Side-chain changes in a nanobody designed against RecX

The starting design is a 119-residue nanobody (VHH) with no confidently predicted position on its target, the regulatory protein RecX from Erysipelotrichaceae. All structures and binding outcomes here are computed, and none is measured in an assay.

Target sequence: MDQRSRNRAACRKKLIVALVKRGFPAEFGQVIADQLGTEMTMKRMISYLHHDGVYSAEEIVDEMLAILAERDSWQRKHIAEYNNRKYNDLLNFGLGSEDEDEQ

Starting nanobody: QVKLQESGGGLVQPGESLTLSCAVSVRIDYIHRAGWYRQAPGKQREMVASIRDTGRTRYLDSVKGRFTVSRDNTKNTVKLQMNSLKPEDTAIYYCNAIELRGFYLRDYWGQGTQVTVSS

Co-folded model of the target and the binder:
């Protein structure tokens, strides 16, 4: 088991414990953690749970979904930045456009 | 055992339309959120569209205005209308649903249906 997997497993346990401390069943916390899936997304949920207040199961699920949506949006932005860099490299080397049927 | 079954995928030309359907075996009023994800070879799975039990929808920016997610409570189905299809929409499309009743939380995934838009 590599270090990334150990860190993820520790973070998963910490998140489940945090949810149990707020009165949610461990099984609920297990699904939340597995859906988040990564150390980064689980840490964001743990941080959310440090805020004062009482959270319903619906609010926890909605925050999980918001965290996942933000991750997906961030990944999209990085893919676009990579594609722009690749396009700029093509222009800098003087490659022209060619009309071809493309599969 | 699969509790979600997708249908409606296929091979189409750019600019054409497809309707994906997802039969949900649990009662749809137990479903907090349902939606569609897609995964192209070598890429991460991405959320395409979702619909809440309230009816609120969300879309991936690149499909907004072209795709429409809906749910039919009488037929226990979730649909994705895909218009103006582009080659970059080529992927396996998965139905996903999150059931939430009190603290009972389950995540369901379909087996996937291939959508191929010729280039």
């Amino acid at each position: 088991m590599d270090q990334r997997s150990r860190n993820r497993a520790a973070c998963r346990k910490k998140l489940i414990v945090a949810l149990v401390k707020r009165g949610f069943p461990a099984e609920f916390g297990q699904v939340i953690a597995d859906q988040l899936g990564t150390e980064m997304t689980m840490k964001r949920m743990i941080s959310y749970l440090h805020h004062d207040g009482v959270y319903s199961a619906e609010e926890i699920v909605d925050e999980m979904l918001a965290i996942l949506a933000e991750r997906d949006s961030w990944q999209r932005k990085h893919i676009a930045e990579y594609n722009n860099r690749k396009y700029n490299d093509l222009l800098n080397f003087g490659l022209g456009s060619e009309d071809e049927d493309e599969q | 055992q699969v509790k979600l079954q997708e249908s409606g995928g296929g091979l189409v030309q750019p600019g054409e339309s497809l309707t994906l359907s997802c039969a949900v075996s649990v009662r749809i009023d137990y479903i907090h959120r349902a939606g569609w994800y897609r995964q192209a070879p070598g890429k991460q799975r991405e959320m395409v569209a979702s619909i809440r039990d309230t009816g609120r929808t969300r879309y991936l920016d690149s499909v907004k205005g072209r795709f429409t997610v809906s749910r039919d409570n009488t037929k226990n189905t979730v649909k994705l209308q895909m218009n103006s299809l582009k080659p970059e929409d080529t992927a396996i499309y998965y139905c996903n649903a999150i059931e939430l009743r009190g603290f009972y939380l389950r995540d369901y995934w379909g087996q996937g249906t291939q959508v191929t838009v010729s280039s």

Residues are numbered sequentially along each chain, without an antibody numbering scheme. Every change is made in the nanobody, and each step is compared with the parent, the best design up to that point.

Step 1. The change is I98→F in CDR3, where the isoleucine has no contacts that can be assigned. With this larger, aromatic side chain, predicted binding holds steady. The placement is still uncertain, and the starting design remains the parent.

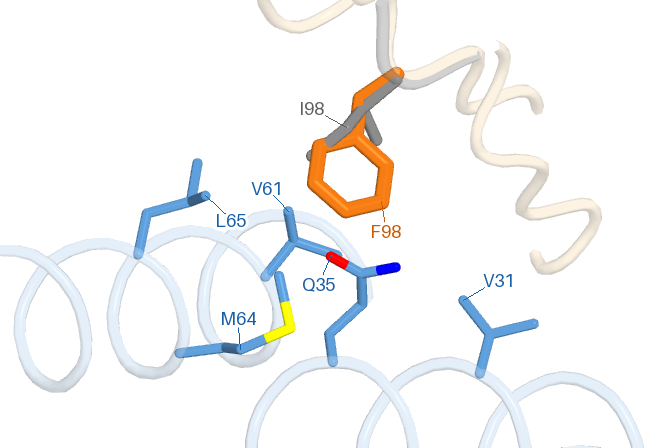
I98→F near target V31, Q35, V61, M64 and L65, with the old side chain gray, the new one orange and target residues blue. These views use one predicted model apiece and draw its polar contacts as dashes; only those that persist from model to model count as bonds in the text.

Step 2. The R52→Y variant replaces a positive CDR2 residue, whose partners are undefined, with a neutral ring. It is predicted to be the weaker binder and is dropped. The lost charge may matter, but neither design sits firmly enough to show how.

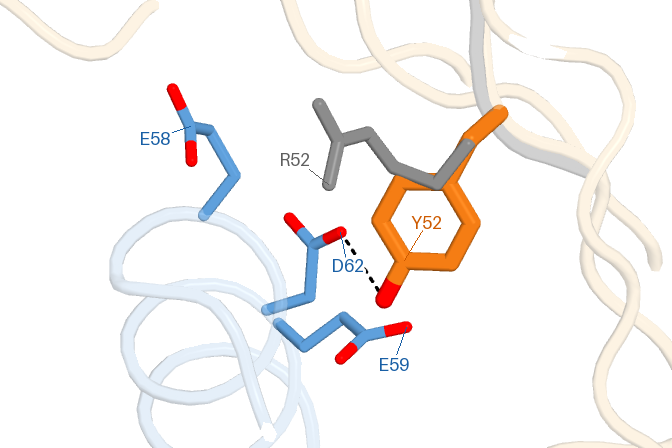
R52→Y in an overlay of the two binders, with target E58, E59 and D62.

Step 3. H32→Y in CDR1 is combined with I98→N, L105→M and D107→S in CDR3, all at positions without known contacts. The model indicates impaired binding, and the set is discarded. The variant has no dependable pose, and the four effects cannot be separated.

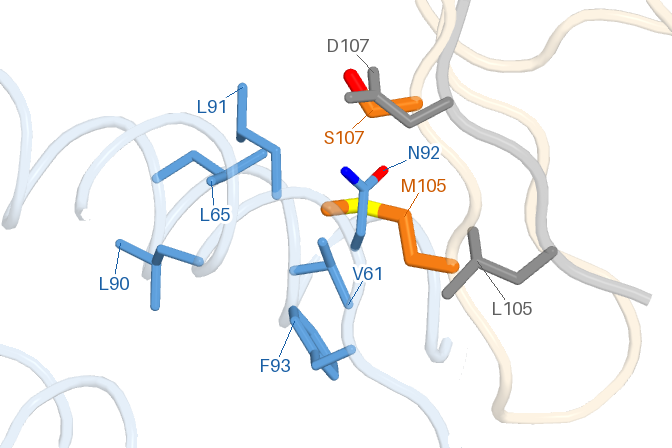
L105→M and D107→S in an overlay, with target V61, L65 and L90 to F93.

Step 4. I98→S puts a small polar residue in place of the CDR3 isoleucine, whose contacts are unresolved. The nanobody is expected to bind less tightly, so I98 stays. No pose emerges to explain this, although the tolerance of phenylalanine in step 1 suggests that the position prefers hydrophobic bulk.

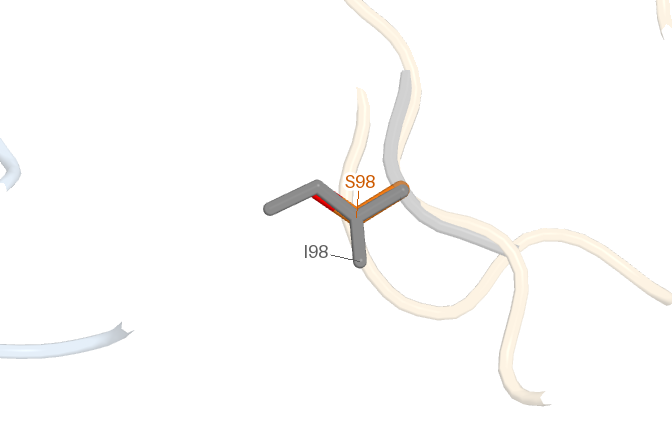
I98→S in an overlay, with no target residue close enough to draw.

Step 5. R33→M in CDR1, R52→H in CDR2, and F103→M and L105→Y in CDR3 replace four residues with no established partners. The computed verdict is detrimental, and the parent is unchanged. Two positive charges are removed, but without a reliable complex no single cause can be identified.

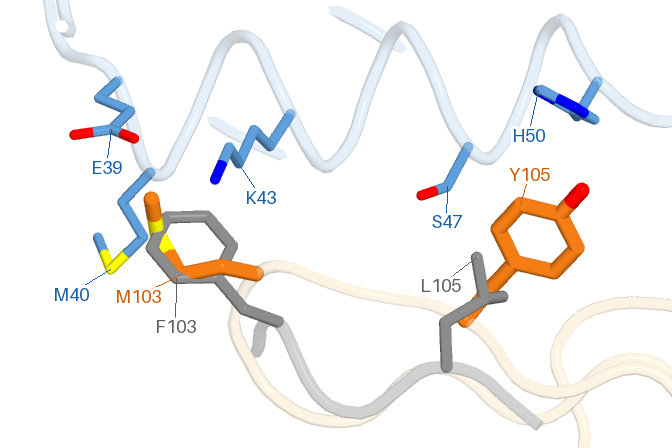
F103→M and L105→Y in an overlay, with target E39, M40, K43, S47 and H50.

Step 6. R52→H in CDR2 is joined by G102→I, L105→F and D107→Y in CDR3, again with no contacts to start from. With these changes, predicted binding weakens, and none is kept. The added hydrophobic bulk does not settle the nanobody on any site.

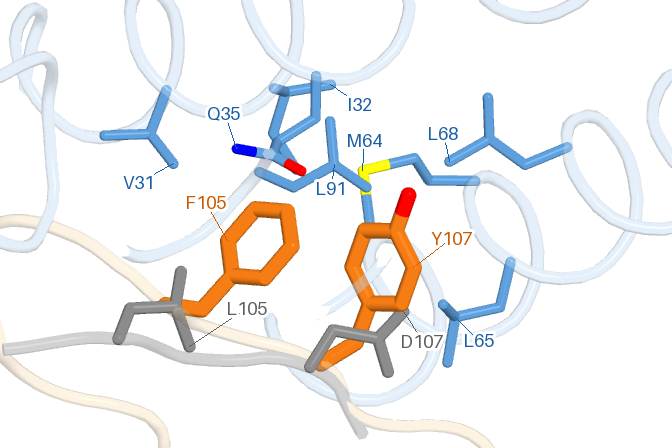
L105→F and D107→Y in an overlay, with target V31, I32, Q35, M64, L65, L68 and L91.

Step 7. The F103→Y variant adds one hydroxyl to a CDR3 ring with no assigned contacts. It is predicted to be the stronger binder and becomes the parent. The nanobody now adopts a confident pose, with Y103 resting against target loop residues F24 and P25 and helix residue A57. Aromatic rings pack well on phenylalanine and proline, though the contacts do not explain what the hydroxyl adds.

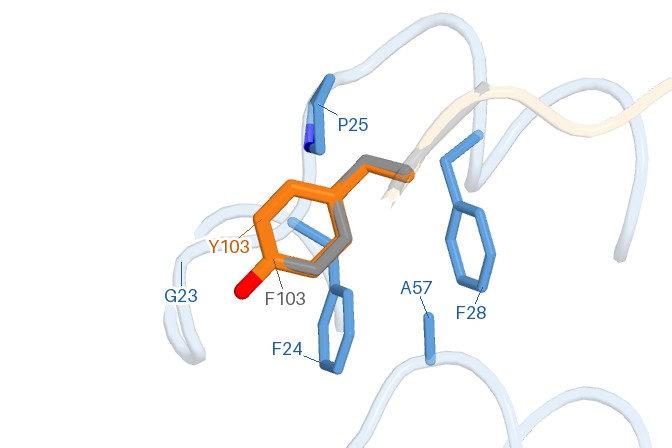
F103→Y with target G23, F24, P25, F28 and A57.

Step 8. Y103→N exchanges the ring lying on target F24, P25 and A57 for a short amide. The model indicates severely impaired binding, and the tyrosine is retained. The defined pose is lost, probably because asparagine offers too little nonpolar surface to cover this patch.

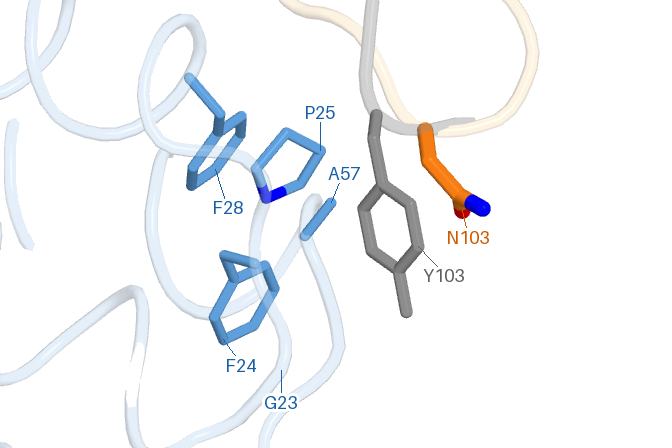
Y103→N in an overlay, with target G23, F24, P25, F28 and A57.

Step 9. The changes are H32→L and R33→L in CDR1, R52→N in CDR2 and L105→F in CDR3. In the parent, H32 touches target E58 and hydrogen-bonds to D62, while R33 lies against target L65. Nanobody R52 forms a salt bridge with target D62, and L105 sits among target F28, V31, I32 and V61. The variant is expected to bind far less tightly and is rejected. It has no reliable placement. Disrupting both polar links to D62 is a plausible cause, as is crowding at position 105, but neither is tested alone here.

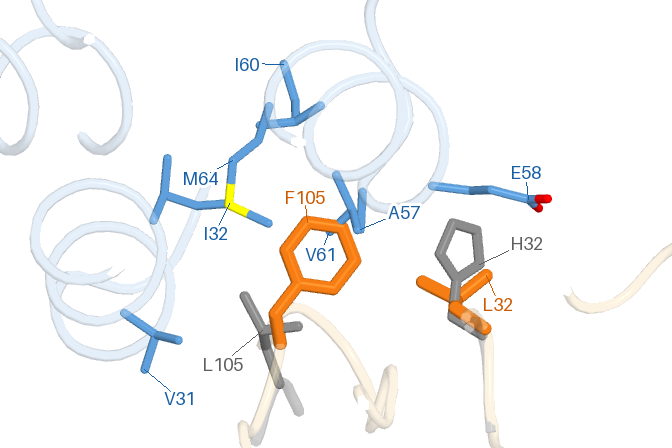
L105→F and H32→L in an overlay, with target V31, I32, A57, E58, I60, V61 and M64.

Step 10. H32→R replaces the CDR1 histidine that touches target E58 and hydrogen-bonds to D62. The computed verdict is beneficial, and R32 is carried forward. The arginine forms a salt bridge with D62 and packs against both E58 and V61 of the target. A long, positive side chain probably suits this acidic stretch of helix better than a mostly neutral histidine. Elsewhere, nanobody R52 gains contact with target L65, nanobody R58 reaches target A69, and nanobody D53 is no longer close to the like charge of target E58.

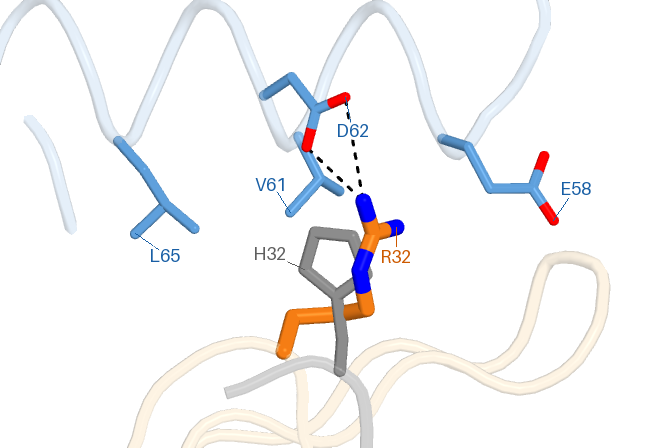
H32→R with target E58, V61, D62 and L65.

Step 11. Y104→D alters a CDR3 residue that has no persistent contact with the target. With the aspartate, predicted binding holds steady, and the parent stands. D104 also finds no partner, which probably explains why so different a side chain is tolerated.

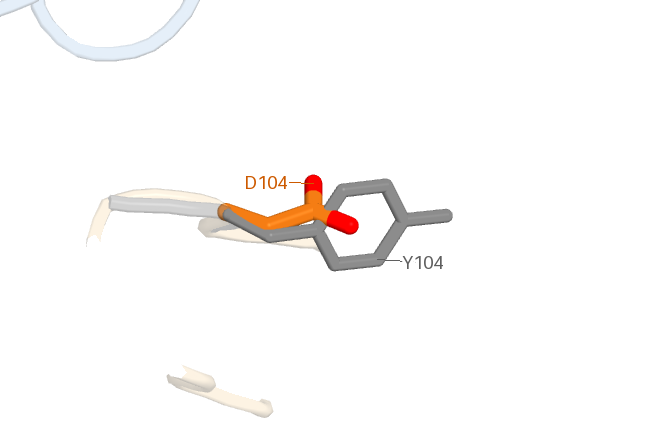
Y104→D, with no target residue close enough to draw.

Step 12. The E99→R variant reverses the charge of another CDR3 residue with no lasting target contact. It is predicted to be a much weaker binder and is set aside. The model can no longer place the nanobody with confidence. Target contacts do not account for this; the glutamate may help shape CDR3 or balance nearby positive charges.

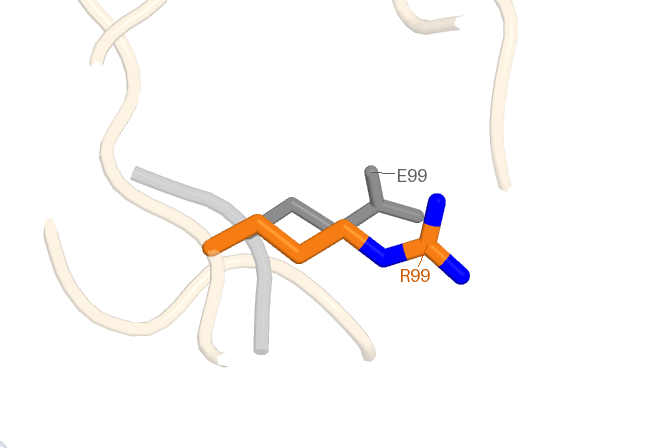
E99→R in an overlay, with no target residue close enough to draw.

Step 13. R52→Y is tried again, now in a parent whose CDR2 arginine pairs with target D62 and lies against L65. The model indicates greatly impaired binding, so R52 stays. The tyrosine still touches L65, but the salt bridge is gone and the pose shifts. The charge pair therefore seems to hold the nanobody in a way that packing alone cannot.

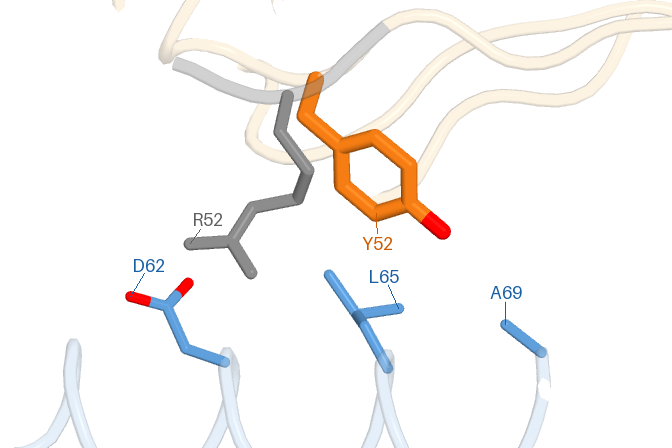
R52→Y with target D62, L65 and A69.

Step 14. Y103→F removes the hydroxyl from the CDR3 ring that covers target F24, P25 and A57. The nanobody is expected to bind much less tightly, and Y103 is kept. Phenylalanine touches the same three residues, although nanobody L60 loses its contact with target R76. Together with step 7, this points to a role for the hydroxyl that the ring's contacts leave unexplained.

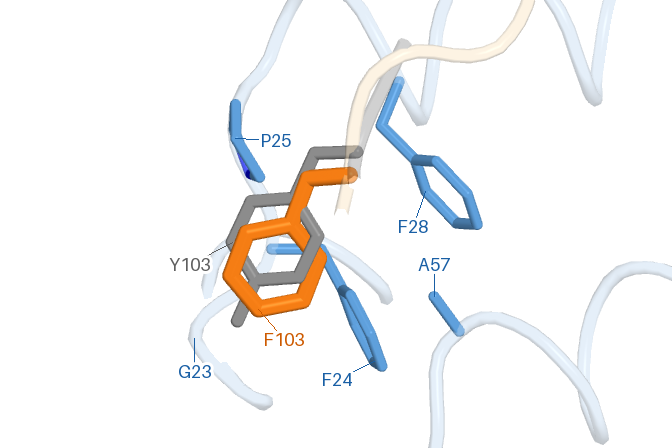
Y103→F with target G23, F24, P25, F28 and A57.

Step 15. D29→S and A34→S in CDR1 accompany R58→E in CDR2 and Y104→S in CDR3. Of the old residues, only R58 has a steady contact, with target A69. The computed verdict is inconsequential, and the set is not adopted. The new glutamate forms a salt bridge with target R76, while the three serines make no steady contacts. The new pair may simply offset the lost packing, though effects within the group could also cancel.

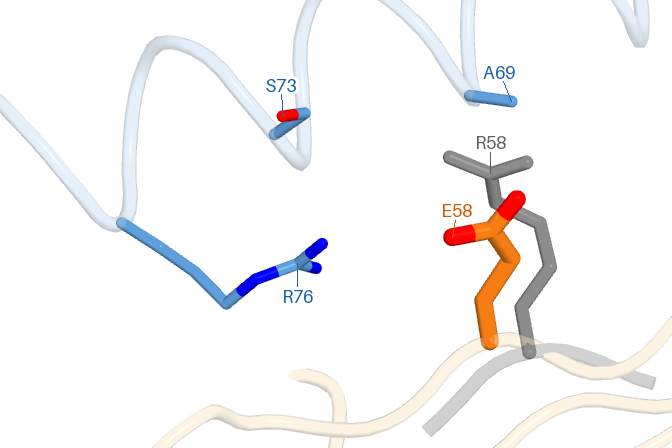
R58→E with target A69, S73 and R76.

Step 16. I28→M, D29→S and R33→K in CDR1 are combined with I98→L in CDR3. Nanobody I28 and D29 have no steady partners, R33 rests on target L65, and I98 grazes target Q35, M64 and L65. With these changes, predicted binding improves, and all four enter the parent. M28 and S29 remain without contacts, K33 keeps L65, and L98 adds light contact with target V31 and V61. Nanobody R58 gains a salt bridge with target D72. Three nanobody residues each lose a packing contact: L60 with target R76, Y103 with A57 and D107 with Q35. A better fit along the helices may be responsible, but no single change can be credited.

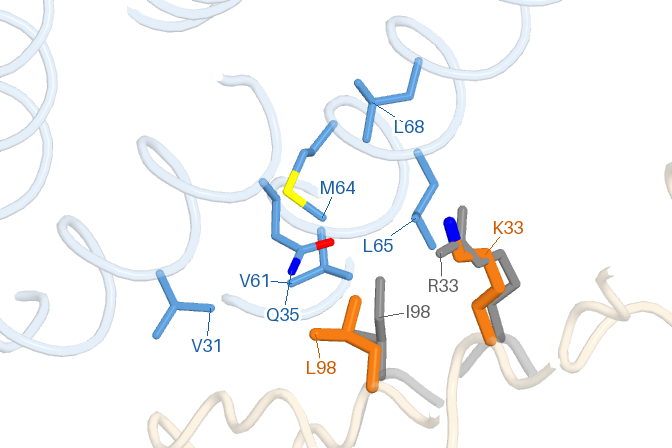
I98→L and R33→K with target V31, Q35, V61, M64, L65 and L68.

Step 17. The T54→N variant swaps one small polar residue for another at a CDR2 position with no steady target contact. It is predicted to be neither stronger nor weaker, and T54 remains. The asparagine likewise engages nothing on the target, consistent with the lack of effect.

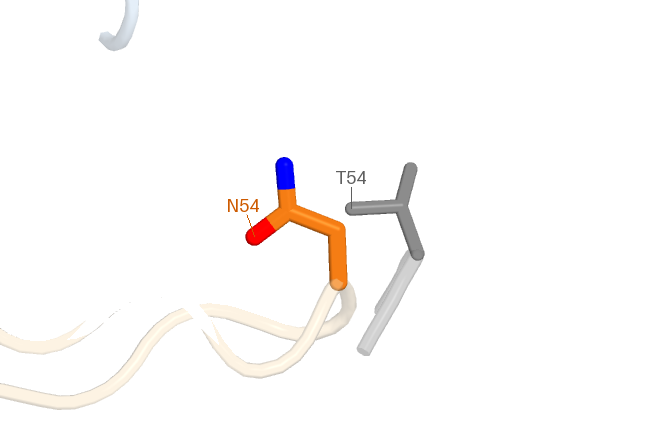
T54→N, with no target residue close enough to draw.

Step 18. L98→I, L100→V, G102→P and Y103→R all fall in CDR3. In the parent, L98 brushes target V31, Q35, V61, M64 and L65, and L100 packs against target A57, E58 and V61. G102 just reaches target A57, and Y103 covers F24 and P25. The model indicates severely impaired binding, and the set is dropped. No confident pose survives. Losing the tyrosine is a likely contributor given steps 8 and 14, but the shorter valine or the rigid proline could also disturb the loop.

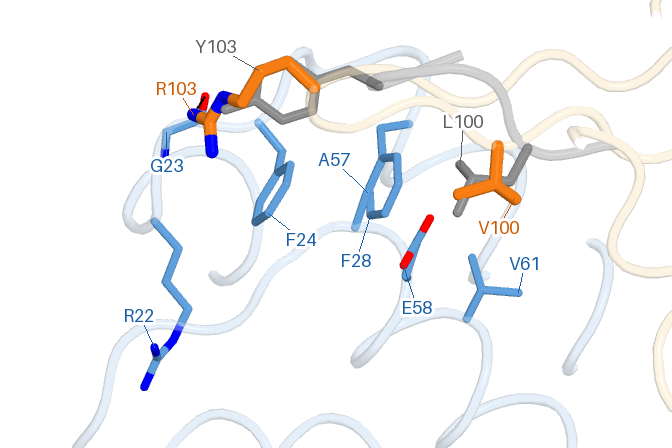
L100→V and Y103→R in an overlay, with target R22, G23, F24, F28, A57, E58 and V61.

Step 19. R52→Q and R58→Y in CDR2 are paired with L98→A and L105→F in CDR3. The parent's R52 bridges to target D62 and touches L65, while its R58 bridges to target D72 and touches A69. L98 skims the hydrophobic face around target V31, V61 and M64, and L105 packs into target F28, V31, I32 and V61. The variant is expected to bind far less tightly and is not kept. Its placement becomes uncertain, plausibly because two salt bridges are removed while both leucines change size.

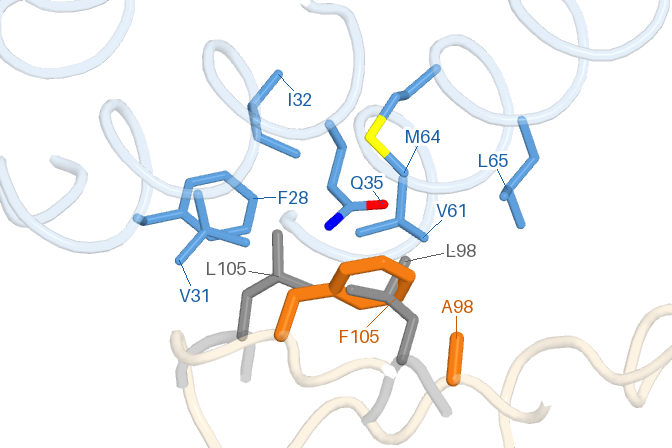
L105→F and L98→A in an overlay, with target F28, V31, I32, Q35, V61, M64 and L65.

The best design is the one from step 16, carrying I28→M, D29→S, H32→R, R33→K, I98→L and F103→Y. It has a confidently modelled interface and is predicted to bind far better than the starting design.

Final nanobody: QVKLQESGGGLVQPGESLTLSCAVSVRMSYIRKAGWYRQAPGKQREMVASIRDTGRTRYLDSVKGRFTVSRDNTKNTVKLQMNSLKPEDTAIYYCNALELRGYYLRDYWGQGTQVTVSS

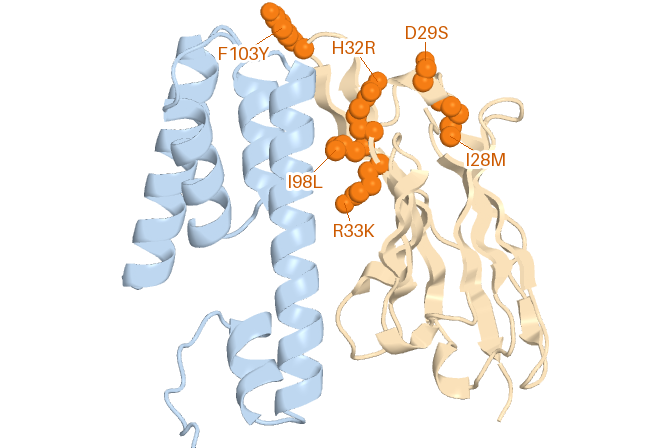
The final complex, with the target pale blue, the nanobody pale orange and side chains that differ from the start as orange spheres.

Against this target, the predictions favor a CDR3 that covers the hydrophobic surface between the helices and the adjoining loop. Nanobody position 103 needs tyrosine over target F24 and P25, since even phenylalanine fares much worse. L105 packs against target F28, V31, I32 and V61, and L100 against A57, E58 and V61, with a hydrophobic residue at nanobody position 98 alongside. Every variant altering either leucine at 100 or 105 fares worse, but always in company with other changes.

Along the acidic helix, the predictions favor long, positive side chains. Nanobody R52 pairs with target D62, and R58 with target D72, although position 58 tolerates glutamate in one combination. Arginine is preferred to histidine at nanobody position 32, even though in the final model it retains only its packing on target V61. Nanobody K33 rests on target L65, framework D61 forms a salt bridge with target R76, and D107 hydrogen-bonds to target Q35. Two like-charge pairs remain, with no change tested at either: nanobody D53 near target D62, and nanobody K64 near target R76.

The changes to avoid are replacing nanobody Y103, removing the charge of R52, and reversing the charge of E99, which matters in the model despite having no steady target contact. Nanobody positions 54 and 104 tolerate the substitutions tried, with no predicted gain.